# Mutating a helical minibinder against CGI121

A tyrosine one residue from the end of the chain marks one edge of this binding site on CGI121, a subunit of the EKC/KEOPS complex, here from Lipomycetaceae. From there the site runs across several helices to a strand near the N-terminus. The starting design was a 67-residue minibinder.

Target sequence: MASGLTLRLPQFPHSSVHIGLYTSVTNASMIRRELLSGNTRYSYAFVDPRCVLSLAHVLAAVYRALTDMEAGGMRTRTLSSEIVFAFGGTMNIADTLRRFGINDDSDSLLVVKVDTDQVERSNSVWDDLGEIVQGTSIPATDENIAPLTDVEIVRKNYKIQEGISLDDRSEATKVVSGAIALRGYL

Starting binder sequence: MKNLTEKEIEKVVKKAAKLQFEALQKIFKEMKNPEIRKEYKELLKKLKEKPDEEIVKKLIKLIKLKN

Predicted structure:
């Protein structure tokens, strides 16, 4: 299942960003239960793709989480939970994790994992995720994200006025990326 | 359904970096302390020229002091 995306952000050259996209997911409730129990085997950012507009939107959240981690300003316990929290435009952690994270009935998942360079893996991140997620891996691309997006969920989550069109995905991405970057600062 | 090419990945990464930088510029416009504003502006200029994690850390520290 070699459909995942791996990249590096220029400001964080010692961190590898892994992004996976899964459909036909059948075990979301079990994954959510393991996350809530604190099982470290499940320490990934499991994001509801209905809330996601684009890869650039995902990377805005990753940028914010890494920025906060490196500056000593993380507000959650792990980088993975910080990435999910970073999607929100508010400082309310529990609300953000609920809105953007995995639900018991999720049938699609966007998964993010950031590995710093000092972490050595015995198996690829994709092999590890293949044991955790019961679903179909598809390429993490804007073309595969777009049909999963529910723009009205995005509007609600970011409190975007009803008169503002979200049809232009690039412009919508700019709006939500700004909310992510400016959260707590303006 | 095809994976992104190296060029396509680079384009997405550049777009994400640009959006982050624009947000840091918006924060600058809201800064009130002139000494902090001056230091922040100089760090933004350096960051625009070259990605640097240590510069980002310094910017965040200044954001916490902006008022």
């Amino acid at each position: 299942m070699a459909s995942g995306l791996t990249l590096r952000l220029p400001q964080f050259p010692h961190s590898s960003v892994h992004i996976g996209l899964y459909t036909s997911v059948t075990n979301a409730s079990m994954i959510r239960r393991e996350l809530l129990s604190g099982n470290t085997r499940y320490s990934y950012a499991f994001v509801d793709p209905r809330c996601v507009l684009s890869l650039a939107h995902v990377l805005a959240a990753v940028y914010r989480a890494l920025t906060d981690m490196e500056a000593g300003g993380m507000r959650t316990r792990t980088l993975s939970s910080e990435i999910v929290f970073a999607f929100g435009g508010t400082m309310n952690i529990a609300d953000t994790l609920r809105r953007f994270g995995i639900n018991d009935d999720s049938d699609s998942l966007l998964v993010v994992k950031v590995d710093t360079d000092q972490v050595e893996r015995s198996n690829s991140v994709w092999d590890d995720l293949g044991e955790i997620v019961q679903g179909t891996s598809i390429p993490a691309t804007d073309e595969n994200i777009a049909p999963l997006t529910d723009v009205e969920i995005v509007r609600k989550n970011y409190k975007i006025q009803e008169g503002i069109s979200l049809d232009d995905r690039s412009e919508a991405t700019k709006v939500v990326s700004g909310a992510i970057a400016l959260r707590g600062y303006l | 359904m095809k994976n992104l090419t190296e060029k396509e990945i680079e384009k997405v990464v550049k777009k994400a970096a640009k959006l982050q930088f624009e947000a840091l510029q918006k924060i600058f416009k809201e800064m009130k302390n002139p000494e902090i504003r001056k230091e922040y502006k100089e760090l933004l200029k350096k960051l625009k020229e070259k990605p640097d994690e240590e510069i980002v850390k310094k910017l965040i520290k200044l954001i916490k002091l902006k008022n």

All structures and binding outcomes here came from prediction, and none was measured experimentally.

The binder's first helix lay along the target's Leu7, Leu59, Tyr63 and Leu182, while its third helix faced Thr67, Glu70, Ala71 and that terminal-loop tyrosine, Tyr185. Each variant carried one binder mutation and was compared with the baseline, the best design up to that point.

## 1. Binder position 16

The first mutation was alanine 16 to tyrosine, where a lone methyl group had rested against the target's Leu59 and Tyr63. The variant was predicted to bind much more weakly. No reliable placement on the target emerged, probably because an aromatic ring could not fit where the helices approached so closely.

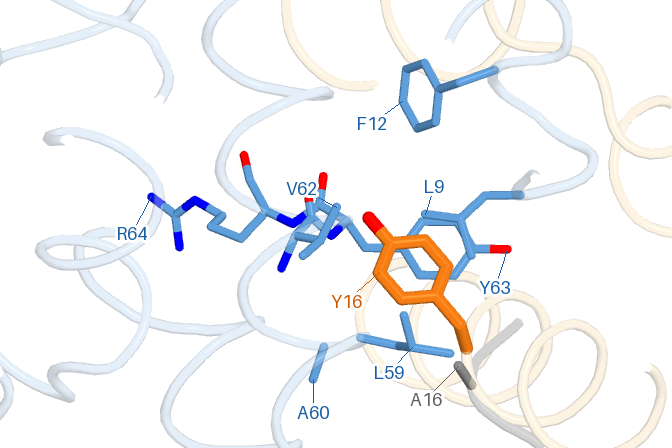
Alanine 16 to tyrosine, overlaid on the baseline pose near target Leu59 and Tyr63, with the old side chain gray, the new one orange and target residues blue. Here and below, any dashes link polar atoms that lie close in one sampled model; the discussion ignores those that don't recur across predictions.

## 2. Binder position 57

Changing lysine 57 to glutamine replaced a residue that lay against the target's Glu70 and formed a salt bridge with it. Predicted binding was far weaker, and the complex could not be modelled with confidence. Glutamine is polar but neutral, so it may have left Glu70 uncompensated beside the binder's own Glu53.

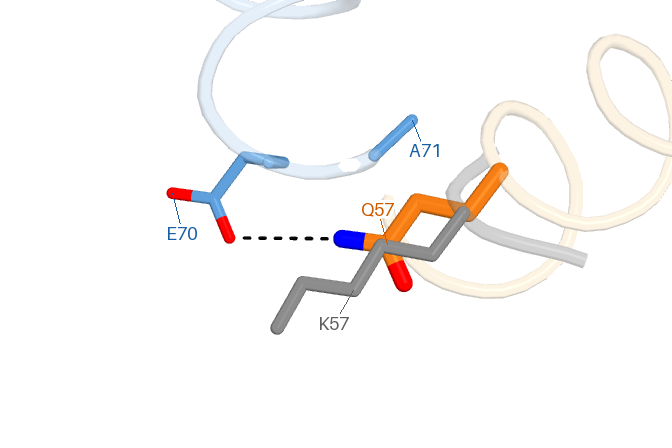
Lysine 57 to glutamine, with target Glu70 and Ala71.

## 3. Binder position 24

Next came leucine 24 to tyrosine, at a position with no consistent target contact. This variant was predicted to bind more tightly and became the baseline. The ring only grazed the target's Thr67. Its extra reach may have helped cover the edge of the interface, though so light a contact hardly explained the gain.

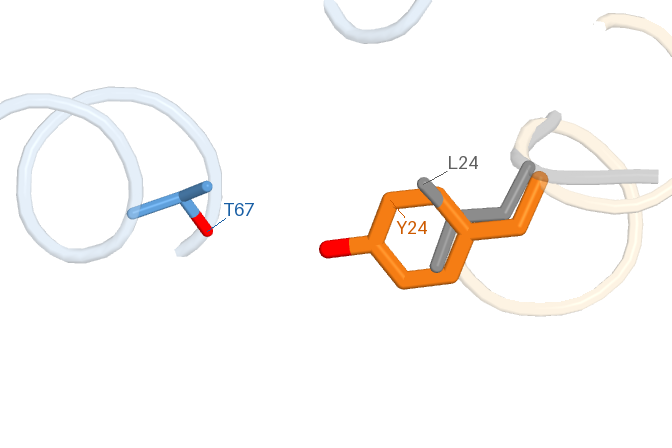
Leucine 24 to tyrosine, with target Thr67.

## 4. Binder position 63

The mutation of isoleucine 63 to leucine altered a side chain that leaned on the target's Tyr185. The prediction was for much weaker binding, with no dependable docking arrangement. These isomers differ in where they branch, so shape presumably mattered, either against the ring or within the binder's own fold.

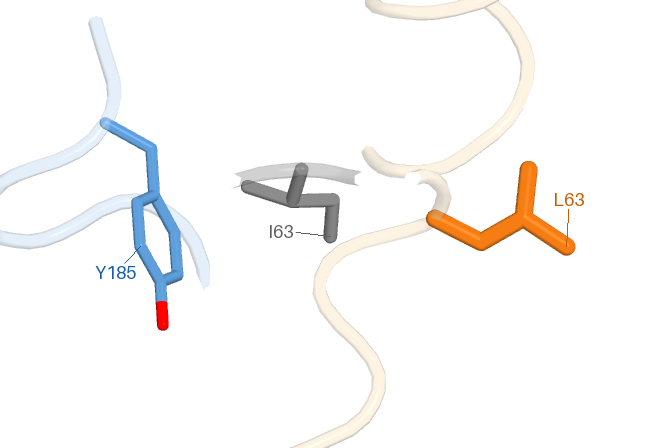
Isoleucine 63 to leucine, overlaid on the baseline pose beside target Tyr185.

## 5. Binder position 30

Glutamate 30 to leucine changed a residue that touched Leu186, the target's last. The variant was predicted to bind far more weakly and had no well-defined position on the target. Pairing two leucines might seem natural, but this probably exposed edge may have suited a flexible, polar side chain.

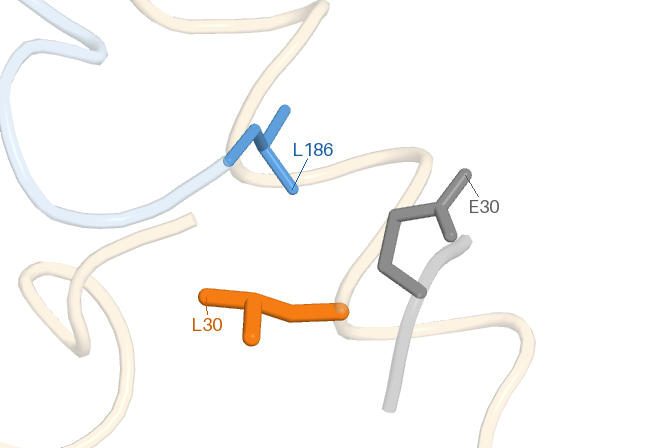
Glutamate 30 to leucine, overlaid on the baseline pose beside target Leu186.

## 6. Binder position 16

Alanine 16 to glutamate returned to the methyl group facing the target's Leu59 and Tyr63. Much weaker binding was predicted, again without a trustworthy complex. Glutamate probably crowded the spot, with the added cost of burying a charge against nonpolar surface.

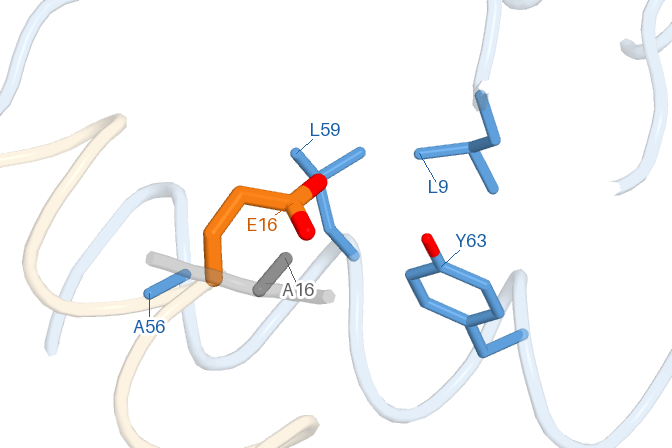
Alanine 16 to glutamate, overlaid on the baseline pose near target Ala56, Leu59 and Tyr63.

## 7. Binder position 16

Alanine 16 to leucine offered an aliphatic partner to the same target pair, Leu59 and Tyr63. It too was predicted to bind much more weakly and could not be placed reliably. Aromatic, acidic and aliphatic replacements had now fared alike, which pointed to size as the common problem.

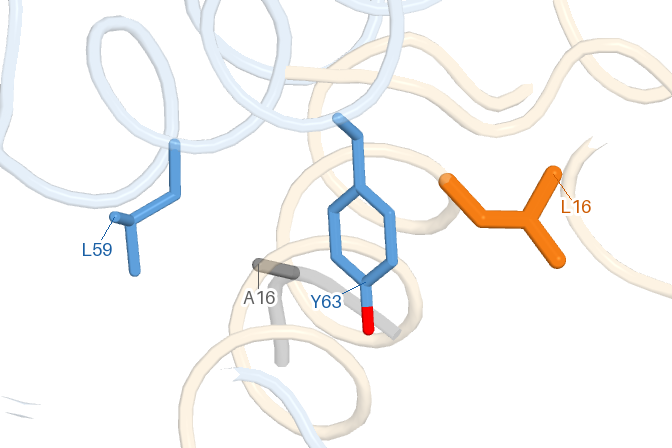
Alanine 16 to leucine, overlaid on the baseline pose near target Leu59 and Tyr63.

## 8. Binder position 15

Lysine 15 to glutamate reversed the charge of a residue that touched the target's Ala56 and hydrogen-bonded to its Ser170. Binding was predicted to be tighter, and the mutation joined Tyr24 in the baseline. Glu15 kept the Ala56 contact but lost the hydrogen bond, so the contacts did not account for the gain. One possibility was that an acid sat more comfortably among the lysines of the binder's own helix.

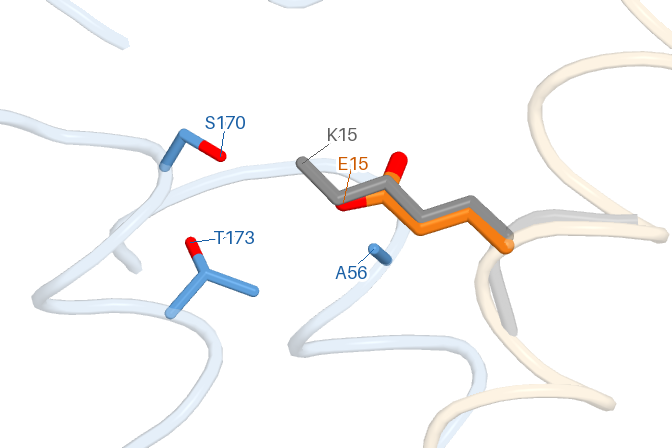
Lysine 15 to glutamate, with target Ala56, Ser170 and Thr173.

## 9. Binder position 53

Glutamate 53 to proline removed an acid that lay against the target's like-charged Glu70. The variant was predicted to bind more weakly. Pro53 instead met the target's Gln11 and Pro13, and binder Val56 also reached Gln11. Any relief from repulsion was apparently outweighed, perhaps by lost packing on Glu70 or by proline's constraint on the start of the third helix.

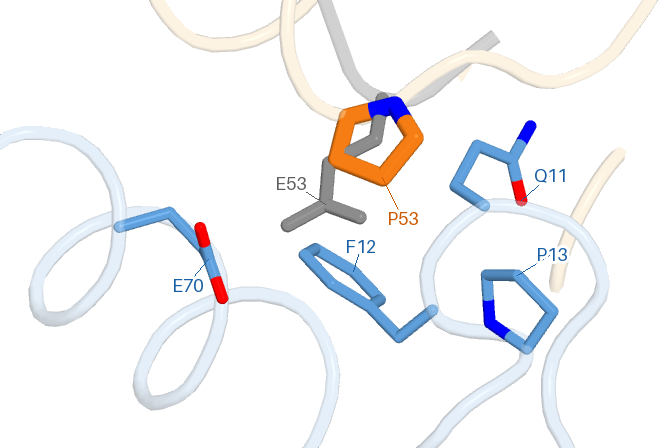
Glutamate 53 to proline, with target Gln11, Phe12, Pro13 and Glu70.

## 10. Binder position 23

With alanine 23 to valine, two methyl groups were added to a residue nestled against the target's Leu182. Predicted binding weakened sharply, and no convincing complex formed in the model. Even this modest extra bulk may have been too much for the gap.

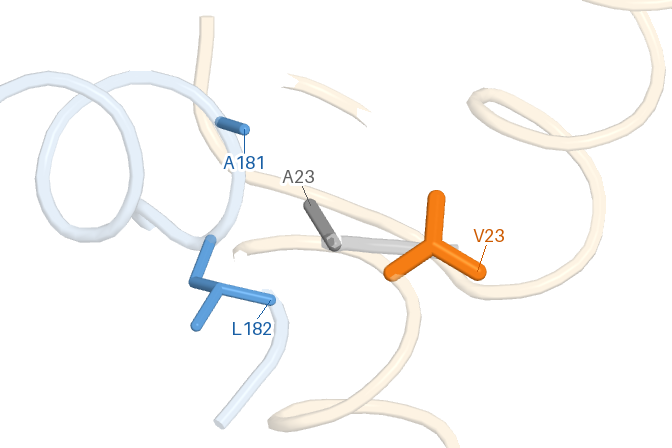
Alanine 23 to valine, overlaid on the baseline pose near target Ala181 and Leu182.

## 11. Binder position 23

Alanine 23 to phenylalanine put a ring at the same contact with target Leu182. This variant was also predicted to bind far more weakly. The ring settled on the target's Ala181 and the binder shifted, separating its Val13, Leu19 and Lys57 from target Leu9, Ser177 and Glu70, respectively. As with valine, lack of room was the likely cause.

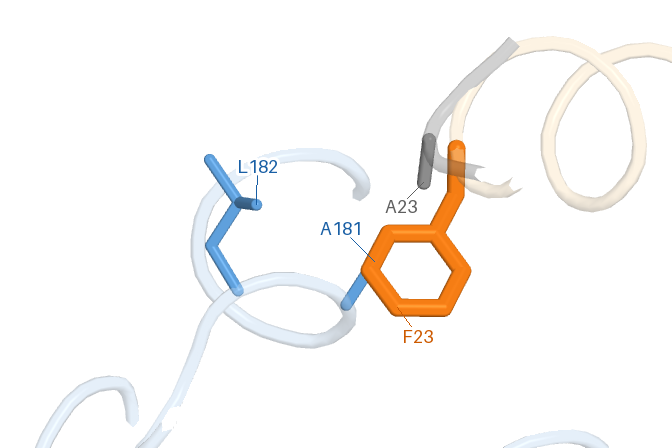
Alanine 23 to phenylalanine, with target Ala181 and Leu182.

## 12. Binder position 24

Tyrosine 24 to leucine restored the original residue where the ring now brushed the target's Tyr63 and Thr67. The reversion was predicted to bind much more weakly. Leu24 again found no lasting partner, and binder Val13 lost target Leu9. Light as its contacts were, the tyrosine seemed to help seat the whole helix.

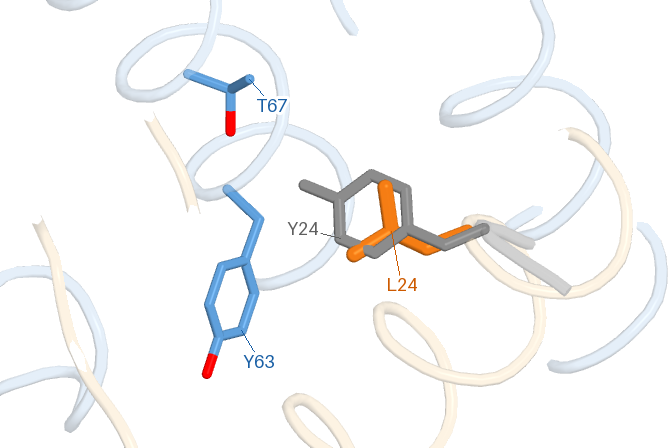
Tyrosine 24 to leucine, with target Tyr63 and Thr67.

## 13. Binder position 13

Valine 13 to leucine lengthened a side chain lodged among the target's Leu7, Leu9 and Pro10. A large weakening of binding was predicted. Leu13 kept both leucines but lost Pro10. Binder Val56 gained target Gln11, while binder Ile27 lost Tyr185, suggesting that the longer residue had nudged the helix out of position.

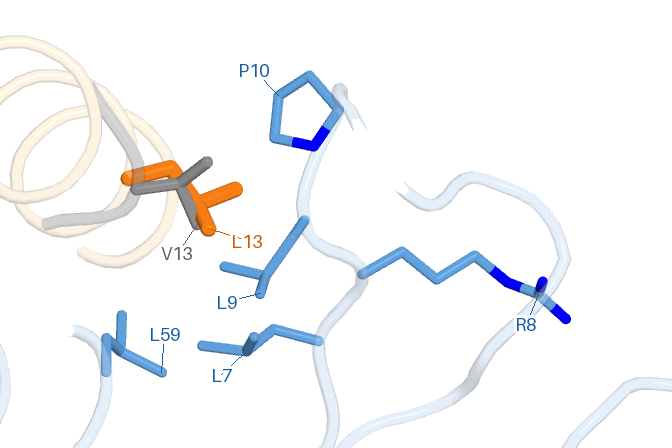
Valine 13 to leucine, with target Leu7, Leu9, Pro10 and Leu59.

## 14. Binder position 9

Isoleucine 9 to methionine affected a residue spanning Leu5 and Leu7 on the target's strand. The variant was predicted to bind far more weakly. Met9 held only Leu5, and binder Ile27 lost target Leu182, although binder Glu53 and Lys64 picked up target Pro13 and Ala71. A flexible, unbranched chain probably bridged the two leucines less well.

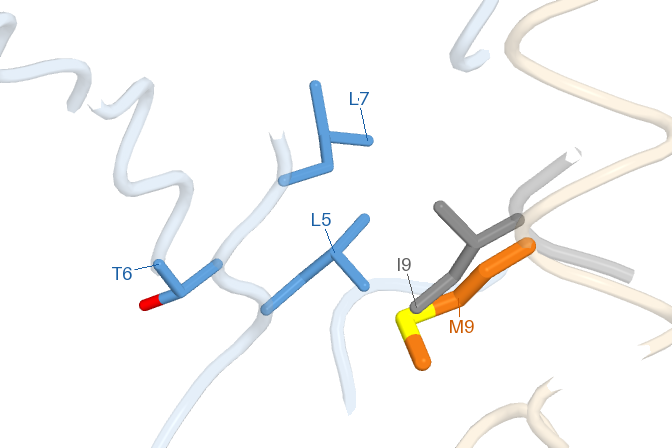
Isoleucine 9 to methionine, with target Leu5, Thr6 and Leu7.

## 15. Binder position 60

Isoleucine 60 to valine trimmed one carbon from a residue touching the target's Thr67 and Ala71. Tighter binding was predicted, and this variant became the baseline. Val60 retained only Ala71, while binder Val12 gained target Ala56. The smaller side chain may have let the binder settle more closely elsewhere.

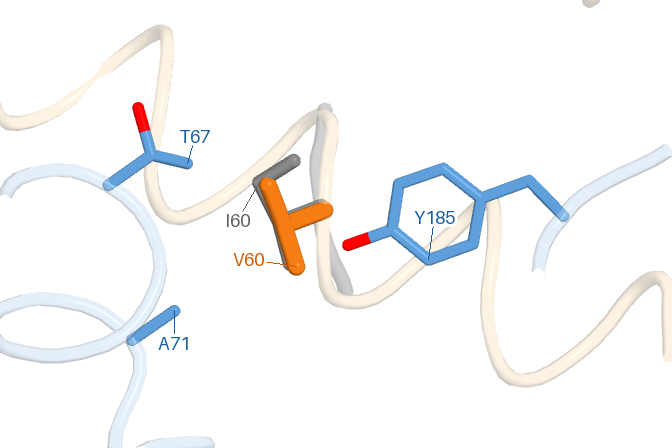
Isoleucine 60 to valine, with target Thr67, Ala71 and Tyr185.

## 16. Binder position 27

Isoleucine 27 to leucine reshaped a residue in contact with the target's Leu182, Tyr185 and Leu186. Binding was predicted to be much weaker. Leu27 kept all three partners, but binder Val12 and Val13 lost target Ala56 and Leu9, and the backbone of binder Asp52 lost its hydrogen bond to target Gln11. The altered branching may have tilted the binder at a cost to distant contacts.

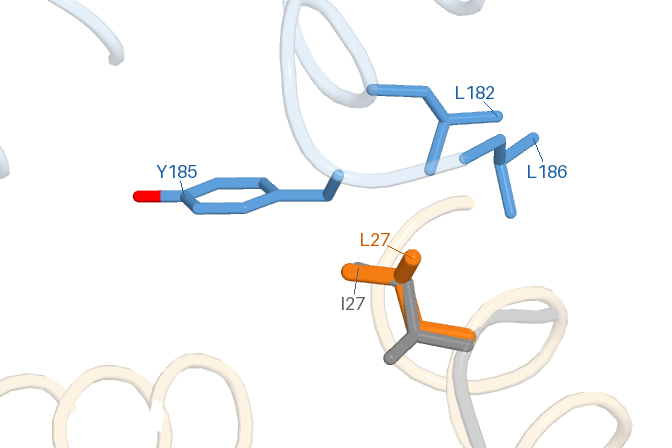
Isoleucine 27 to leucine, with target Leu182, Tyr185 and Leu186.

## The resulting design

The best design was variant 15, combining leucine 24 to tyrosine, lysine 15 to glutamate and isoleucine 60 to valine. It was predicted to bind much more tightly than the starting binder, with a confidently modelled interface.

Final binder sequence: MKNLTEKEIEKVVKEAAKLQFEAYQKIFKEMKNPEIRKEYKELLKKLKEKPDEEIVKKLVKLIKLKN

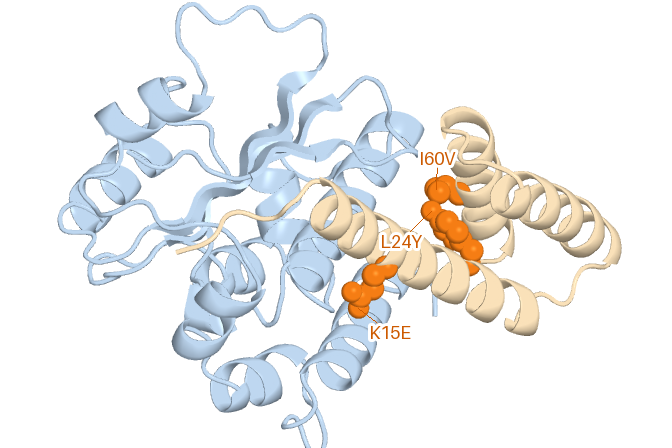
The final complex, with the target pale blue, the binder pale orange and the side chains that differ from the start as orange spheres.

## What the target wants from a binder

The predictions favored a closely fitted, largely nonpolar interface carried by the first helix. They preferred alanine at binder position 16, against target Leu59 and Tyr63, and at 23, against Leu182. Beta-branched side chains did best around these: Ile9 and Val13 on the target's N-terminal leucines, and Ile27 and Ile63 on its C-terminal Tyr185. At binder position 60, facing target Ala71, valine was preferred to isoleucine.

Around the edges, the predictions favored binder Tyr24 near target Thr67, Glu15 beside Ala56 and Glu30 beside Leu186. Facing target Glu70, they favored keeping Lys57, although the final model showed packing there without the initial salt bridge.

The changes to avoid were extra bulk at binder positions 16 and 23, leucine at 24 or 30, proline at 53 and neutral glutamine at 57. Seemingly conservative swaps at 9, 13, 27 and 63 also weakened predicted binding greatly, so side-chain shape appeared to matter as much as hydrophobicity.